# Editing a nanobody against a bacterial HicB-like antitoxin

The binder covered a surface where β-strands lie beside a helix on a bacterial protein containing a HicB-like antitoxin domain. The strands offered a tryptophan and an isoleucine among polar groups, while the helix presented serines, acidic side chains and a small hydrophobic patch.

Target sequence: MHNEFTAIIEKDGEWFIAHCPEVPGANGQGKTIAECKSSLAEAISLILADRRQDALRGLPEDAIRETVSIS

Starting nanobody (VHH, 122 residues): EVQLLESGGGLVQPGGSLRLSCAASGFTLRLAIMSWVRQAPGKGPEWVSGIQGSEKWIYYADSVKGRFTISRDNSKNTLYLQMNSLRAEDTAVYYCAKGKFAYGSRGSFDYRGQGTLVTVSS

All structures and effects on binding described here were computed, with outcomes judged from how a predicted interface scored, and none was measured. Numbering is sequential along each chain and follows no antibody scheme.

In the starting model, the binder's CDR1 lay against target L46 and D50 on the helix. CDR2 spanned the helix (target E35, S38, S39 and E42) and the strands (target W15, N27 and Q29). CDR3 covered target D12, W15, I17, N27 and Q29. Each variant was made from the best design so far, called the parent.

## W57Y, A102V and Y103F

Relative to the parent, the W57Y, A102V and Y103F variant was predicted to bind worse. Binder W57 had lain along the target helix and hydrogen-bonded to its E42. The backbone of binder A102 had bonded to target Q29, and binder Y103 to target D12. The edits shrank one ring, enlarged the alanine and removed a hydroxyl at position 103, but the variant could not be placed reliably, so its contacts offered no explanation.

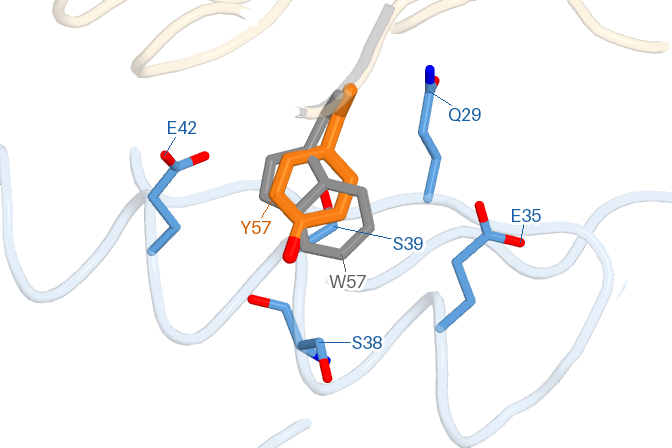
W57Y beside target Q29, E35, S38, S39 and E42, with the old side chain in gray, the new one in orange and target residues in blue. Each close-up shows one of several predicted models, with close polar atoms joined by dashes; a bond that most other predictions lack is treated as absent in the text.

## S105T

The S105T variant bound about as well as the parent in the prediction and was not kept. Threonine retains serine's hydroxyl, and the hydrogen bond from this CDR3 position to target D12 survived. Binder R106 gained a salt bridge to the same aspartate, while binder W57 stopped packing against target E42.

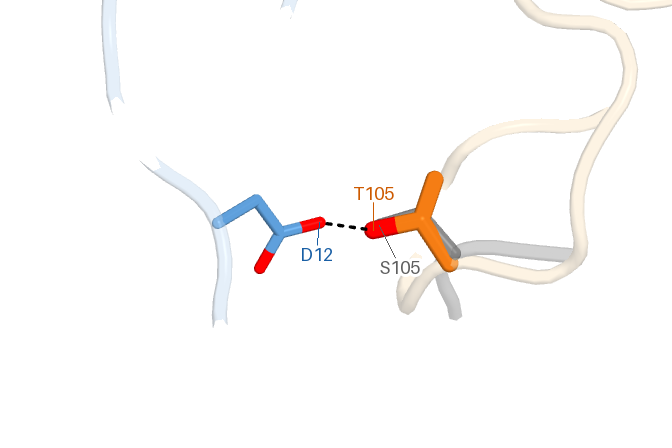
S105T next to target D12.

## Q52G, W57D and Y59Q

Together, Q52G, W57D and Y59Q were computed to be highly unfavorable for binding. Binder Q52 had hydrogen-bonded to target Q29 and the backbone of target N27 and S39, while binder Y59 had rested on target W15 and Q29. The edits stripped CDR2 of that glutamine and both rings, and put a negative charge where W57 had faced target E35 and E42. Lost packing and repulsion were plausible causes, although no dependable pose emerged.

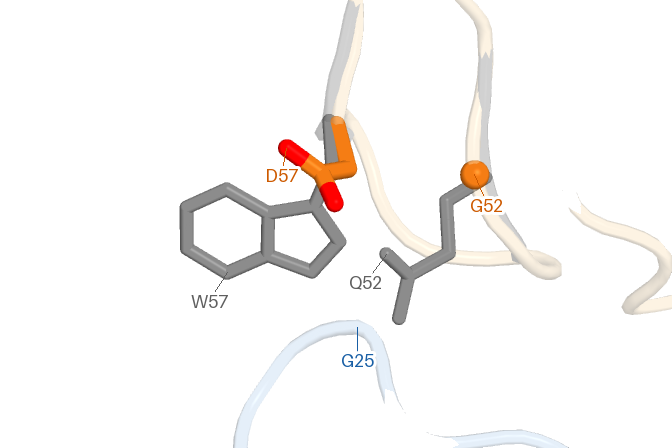
W57D and Q52G with target G25, the old binder overlaid on the new pose.

## Q52T, W57Q and A102Y

Grafting Q52T, W57Q and A102Y onto the parent greatly loosened its predicted grip. Threonine has less reach than the glutamine that had linked the target's strand and helix, and glutamine lacks the broad face of binder W57. Tyrosine also added bulk where the binder backbone had met target Q29. The new pose was too uncertain to show which change mattered.

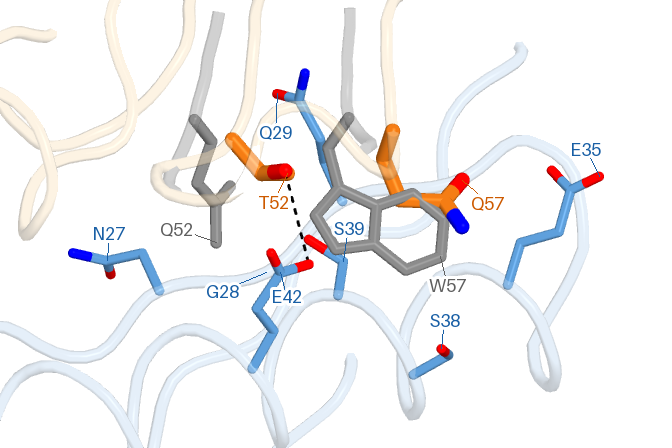
W57Q and Q52T among target N27, G28, Q29, E35, S38, S39 and E42.

## F101D

Compared with the parent, F101D was expected to bind worse. Binder F101 in CDR3 had packed against target I17 and N27. The variant had no trustworthy placement, but a carboxylate is costly to pull out of water and probably made a poor neighbor for the isoleucine.

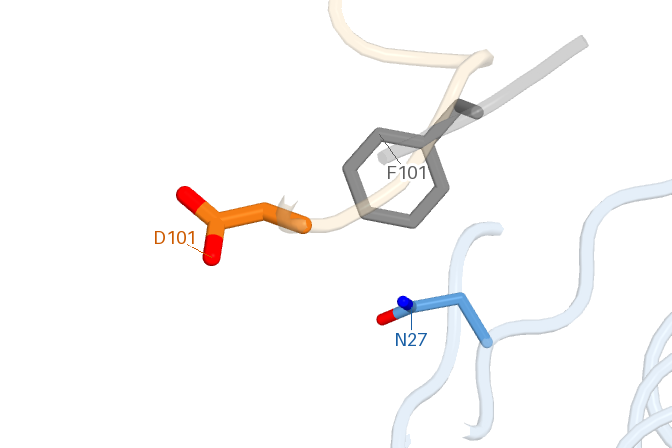
F101D with target N27, the old binder superimposed on the new pose.

## F101P

With F101P, modelled binding was about the same, and the parent was retained. Proline kept the contact with target I17 but not with N27. Binder L31 gained packing on target I47, and binder I33 on target G28 and Q29. These gains may have offset the loss of the hydrogen bonds from binder A102 and Y103, and of binder W57's packing on target E42.

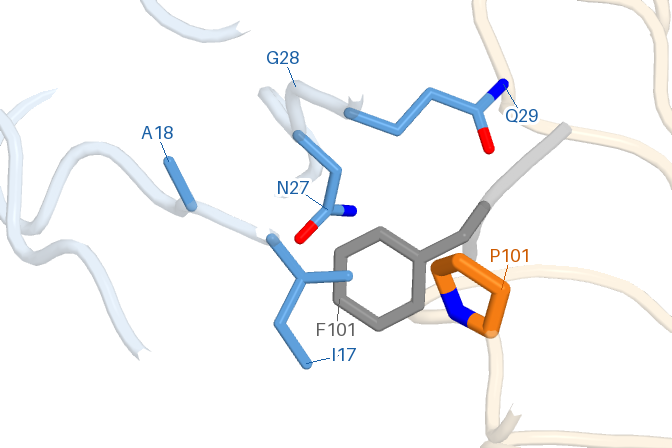
F101P near target I17, A18, N27, G28 and Q29.

## L31F, Q52D and S105W

The combination of L31F, Q52D and S105W was strongly unfavorable for predicted binding. Binder L31 had sat against target L46 and D50, Q52 had bonded to both strand and helix, and S105 had bonded to target D12. Larger rings and an added negative charge may have suited this acidic surface poorly, but the model gave no reliable arrangement against which to check that.

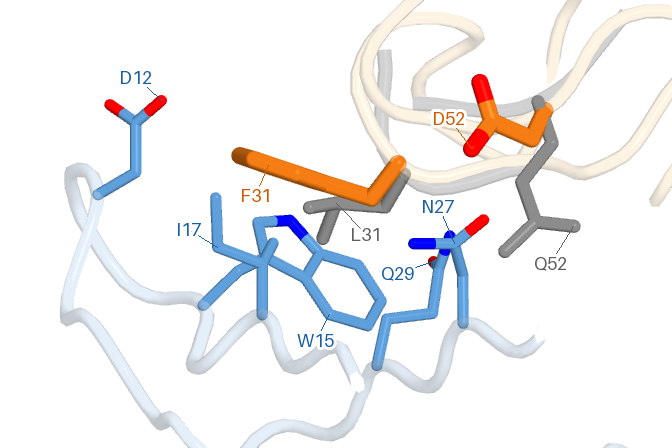
Q52D and L31F with target D12, W15, I17, N27 and Q29, the old binder laid over the new pose.

## L29F, W57H and G104P

Adding L29F, W57H and G104P to the parent greatly improved its modelled grip. Binder H57 still packed on target S38, S39 and E42, but lacked tryptophan's contact with E35 and hydrogen bond to E42. Binder Q52 settled against target S39 and gave up its bond to the target N27 backbone, and binder Y59 lost its bond to target E35.

Binder positions 29 and 104 made no consistent target contact before or after, so the contacts did not explain the gain. Proline may have stiffened CDR3, and phenylalanine may have supported CDR1 from within, but no edit was tested alone. All three were carried forward in the new parent.

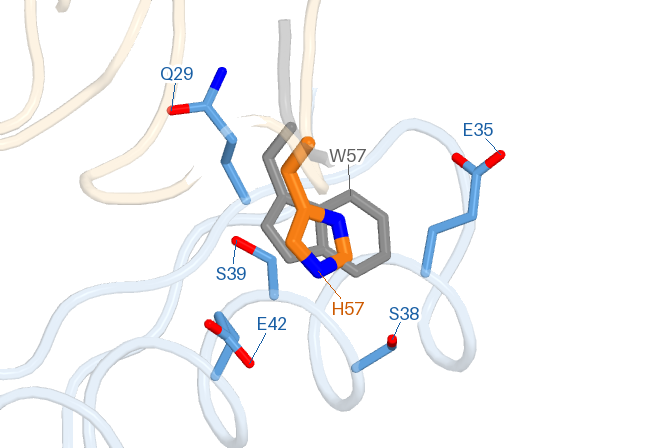
W57H beside target Q29, E35, S38, S39 and E42.

## S54K, K100N and Y103L

Against the new parent, the S54K, K100N and Y103L variant was predicted to bind far worse. Binder position 54 traded a hydrogen bond to target E42 for packing on target L46, while position 100 only grazed target N27 either way. Binder L103 stayed against target W15 and Q29 but lost tyrosine's contact with I17 and bond to D12, and binder F101 left target G28. Losing the bonds to both acidic residues may have contributed.

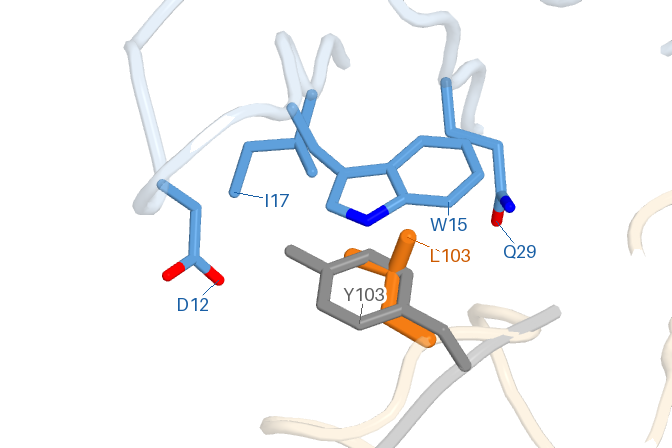
Y103L with target D12, W15, I17 and Q29.

## L31Y, K56R and Y103F

For L31Y, K56R and Y103F, the computed result was much weaker binding. Binder Y31 kept leucine's packing and added hydrogen bonds to target D50 and the target L46 backbone. Binder R56 merely brushed target E42, where lysine had packed. Binder F103 still covered target W15, I17 and Q29, and touched D12 without a hydroxyl to bond to it. That missing bond was a possible cause, though the other edits could not be excluded.

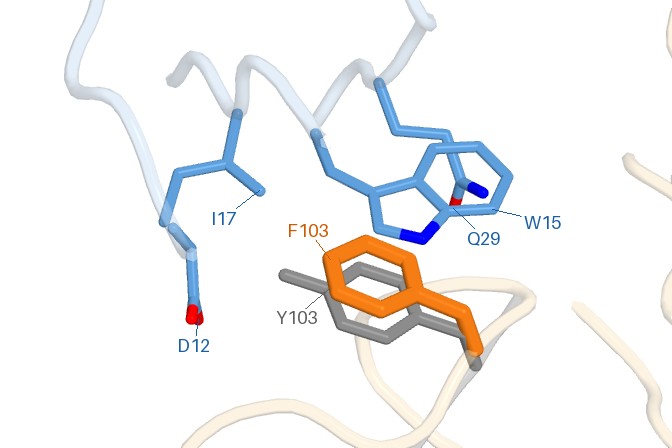
Y103F with target D12, W15, I17 and Q29.

## Q52L, K56R and H57S

As a set, Q52L, K56R and H57S were predicted to be unfavorable for binding. Binder L52 packed on target Q29 but could not reproduce glutamine's hydrogen bonds to target S39, and the short binder S57 hardly reached the helix that histidine had covered. Binder R56 formed a salt bridge with target E42, binder Y59 bonded to target E35, and binder Y103 packed on target D12. These additions apparently did not repay the losses around target S39.

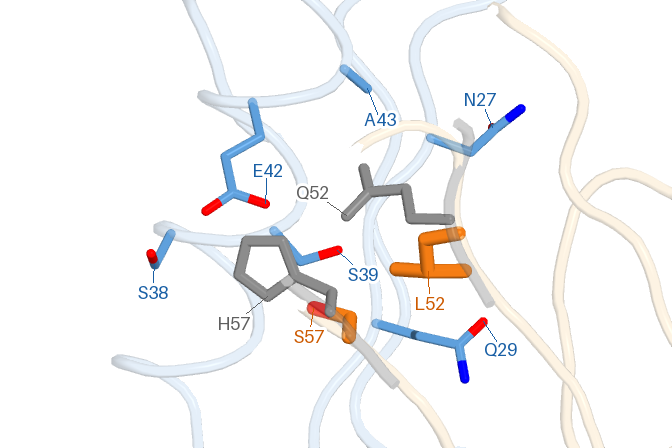
Q52L and H57S near target N27, Q29, S38, S39, E42 and A43.

## S105G

Introducing S105G tightened the parent's predicted grip. Glycine gave up serine's hydrogen bond to target D12, leaving only a glancing contact. Elsewhere, binder I33 packed on target N27, binder Q52 regained its bond to that residue's backbone, and binder Y59 bonded to target S39. Packing of binder Q52 on target S39 and of binder F101 on target G28 was lost. Glycine's backbone freedom may have let the loops seat better, and this variant became the parent.

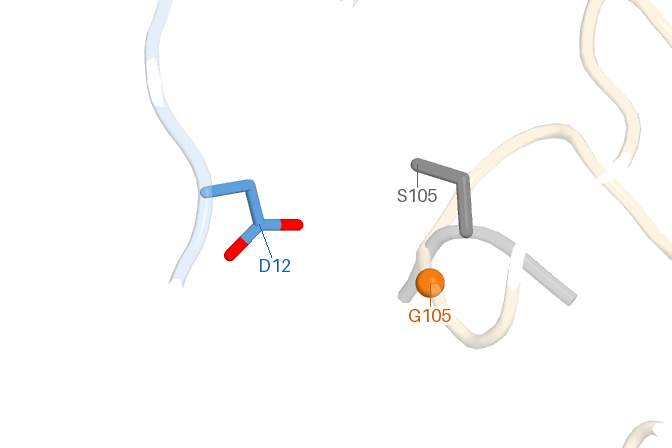
S105G next to target D12.

## L31I

Relative to this parent, L31I was expected to bind about the same, and it was not carried forward. Isoleucine covered target L46, I47 and D50 just as leucine had, suggesting that this patch accepted either aliphatic shape. A new salt bridge between binder R106 and target E10 brought no evident benefit.

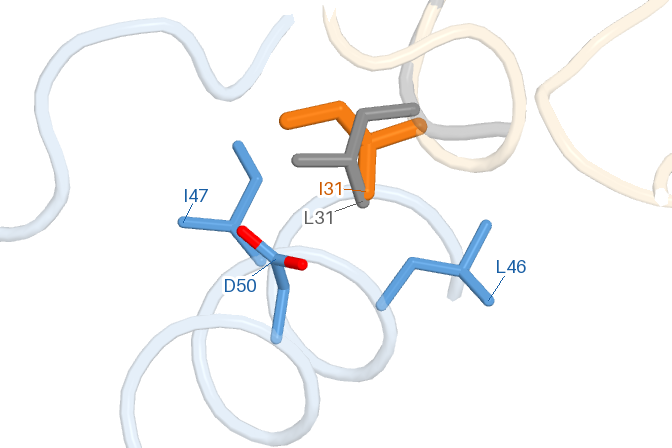
L31I against target L46, I47 and D50.

## S54Y

The S54Y variant bound the target worse in the prediction. Binder S54 had hydrogen-bonded to target E42, whereas tyrosine leaned on target L46, as lysine had earlier. Binder L31 lost target I47, and the bonds from binder Q52 to target N27 and from binder Y59 to target S39 disappeared, although Q52 gained contacts with target Q29 and S39. A small hydroxyl side chain seemed to fit here without disturbing its neighbors.

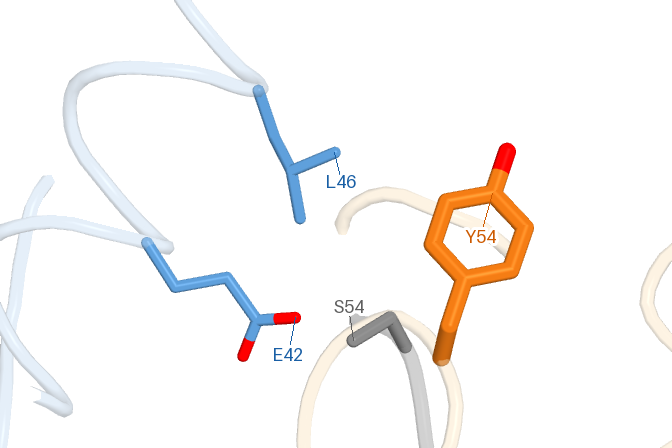
S54Y with target E42 and L46.

## F101I

F101I was computed to be very unfavorable for binding. Isoleucine kept the contact with target I17 but lost N27. Binder I33's packing and Q52's hydrogen bond at that asparagine went too, as Q52 packed on target S39, and binder framework residue W47 left target W15. Proline had also lost target N27 without penalty in an earlier parent, so the missing ring was not a sufficient explanation. Isoleucine's branched shape may have shifted the binder's seating.

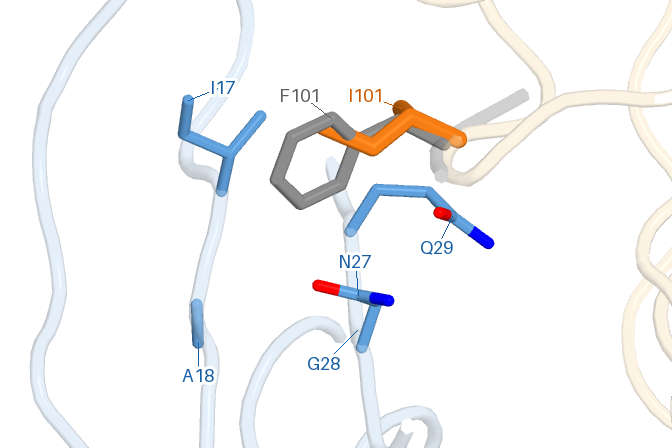
F101I near target I17, A18, N27, G28 and Q29.

## A102V

Putting A102V into the parent sharply weakened its modelled hold. Valine preserved the backbone hydrogen bond to target Q29 and added packing there. Binder Q52 gained contacts with target Q29 and S39, and binder Y59 with target E35. As with F101I, however, binder I33 and Q52 lost their contacts with target N27, and binder W47 lost target W15. The extra bulk may have nudged the interface out of its preferred position.

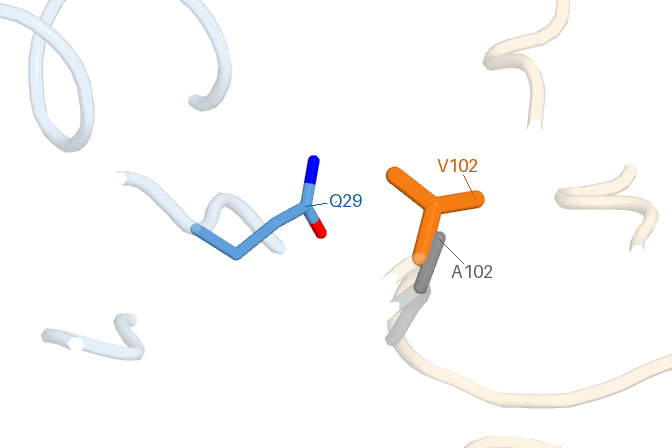
A102V beside target Q29.

## I33L, K56N and H57Y

Compared with the parent, the I33L, K56N and H57Y variant was predicted to bind worse. Binder L33 only skimmed target N27, where isoleucine had packed. Binder N56 replaced packing on target E42 with a hydrogen bond, while binder Y57 stayed on the helix and moved its bond from target E42 to the S38 backbone. Binder Q52 and Y59 lost their respective bonds to target N27 and S39 but gained packing nearby, and the binder K100 backbone bonded to target N27. These mixed changes singled out no one edit.

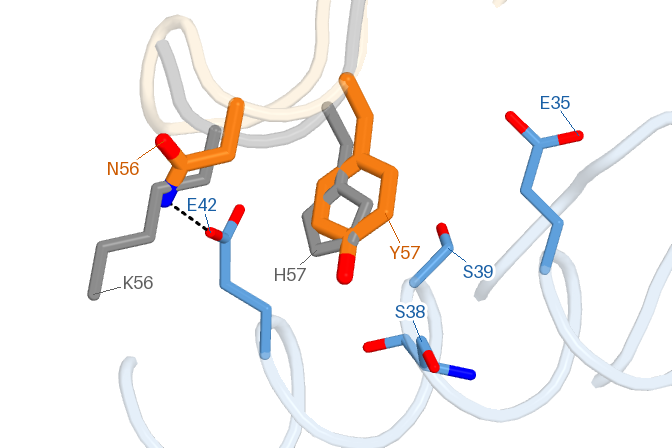
H57Y and K56N beside target E35, S38, S39 and E42.

## The final design: L29F, W57H, G104P and S105G

The best design carried L29F, W57H, G104P and S105G. It was predicted to bind far better than the starting nanobody, with moderate confidence in the modelled interface.

Final sequence: EVQLLESGGGLVQPGGSLRLSCAASGFTFRLAIMSWVRQAPGKGPEWVSGIQGSEKHIYYADSVKGRFTISRDNSKNTLYLQMNSLRAEDTAVYYCAKGKFAYPGRGSFDYRGQGTLVTVSS

In this model, binder H57 hydrogen-bonded to target E42, and binder P104 joined W47, Y59 and Y103 around target W15. Salt bridges linked binder R30 to target D50 and binder D62 to target K31. Like charges also lay close, with binder R30 near target R57 and binder K65 near target K31.

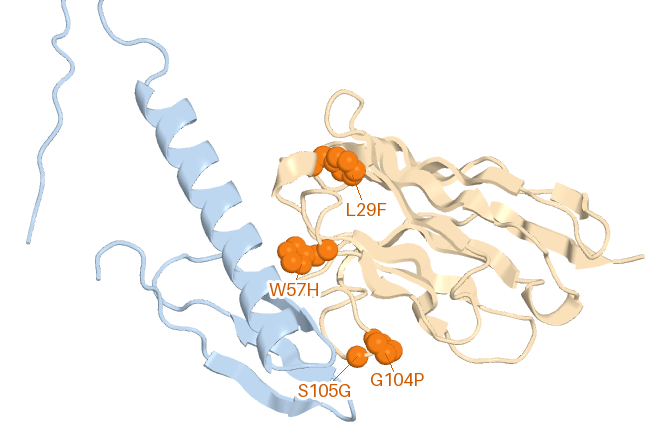
The whole final complex, with the target in pale blue, the binder in pale orange and side chains that differ from the start as orange spheres.

## What this target wants from a binder

Along the target helix, the predictions favored leucine or isoleucine at binder position 31 against target L46 and I47, and a small hydrogen-bonding serine at 54 facing target E42. They also favored designs with glutamine at binder position 52 linking target N27 and S39, histidine at 57 on the helix, and tyrosine at 59 reaching the strands, although those positions were only edited in combinations.

Over the strands, the preferred CDR3 had phenylalanine at 101 against target I17 (proline was tolerated in the starting design), alanine at 102 with its backbone bonded to target Q29, and tyrosine at 103 covering target W15 and bonding to D12. Every variant lacking that tyrosine fared worse, though each carried other edits. Glycine at binder position 105 helped as a single edit once F29, H57 and P104 had arrived together.

The predictions argued against aspartate or isoleucine at binder position 101, added bulk at 54 or 102, and wholesale replacement of the CDR2 contact residues. Extra hydrogen bonds or salt bridges did not by themselves signal improvement, and even the modest step from alanine to valine carried a large predicted cost.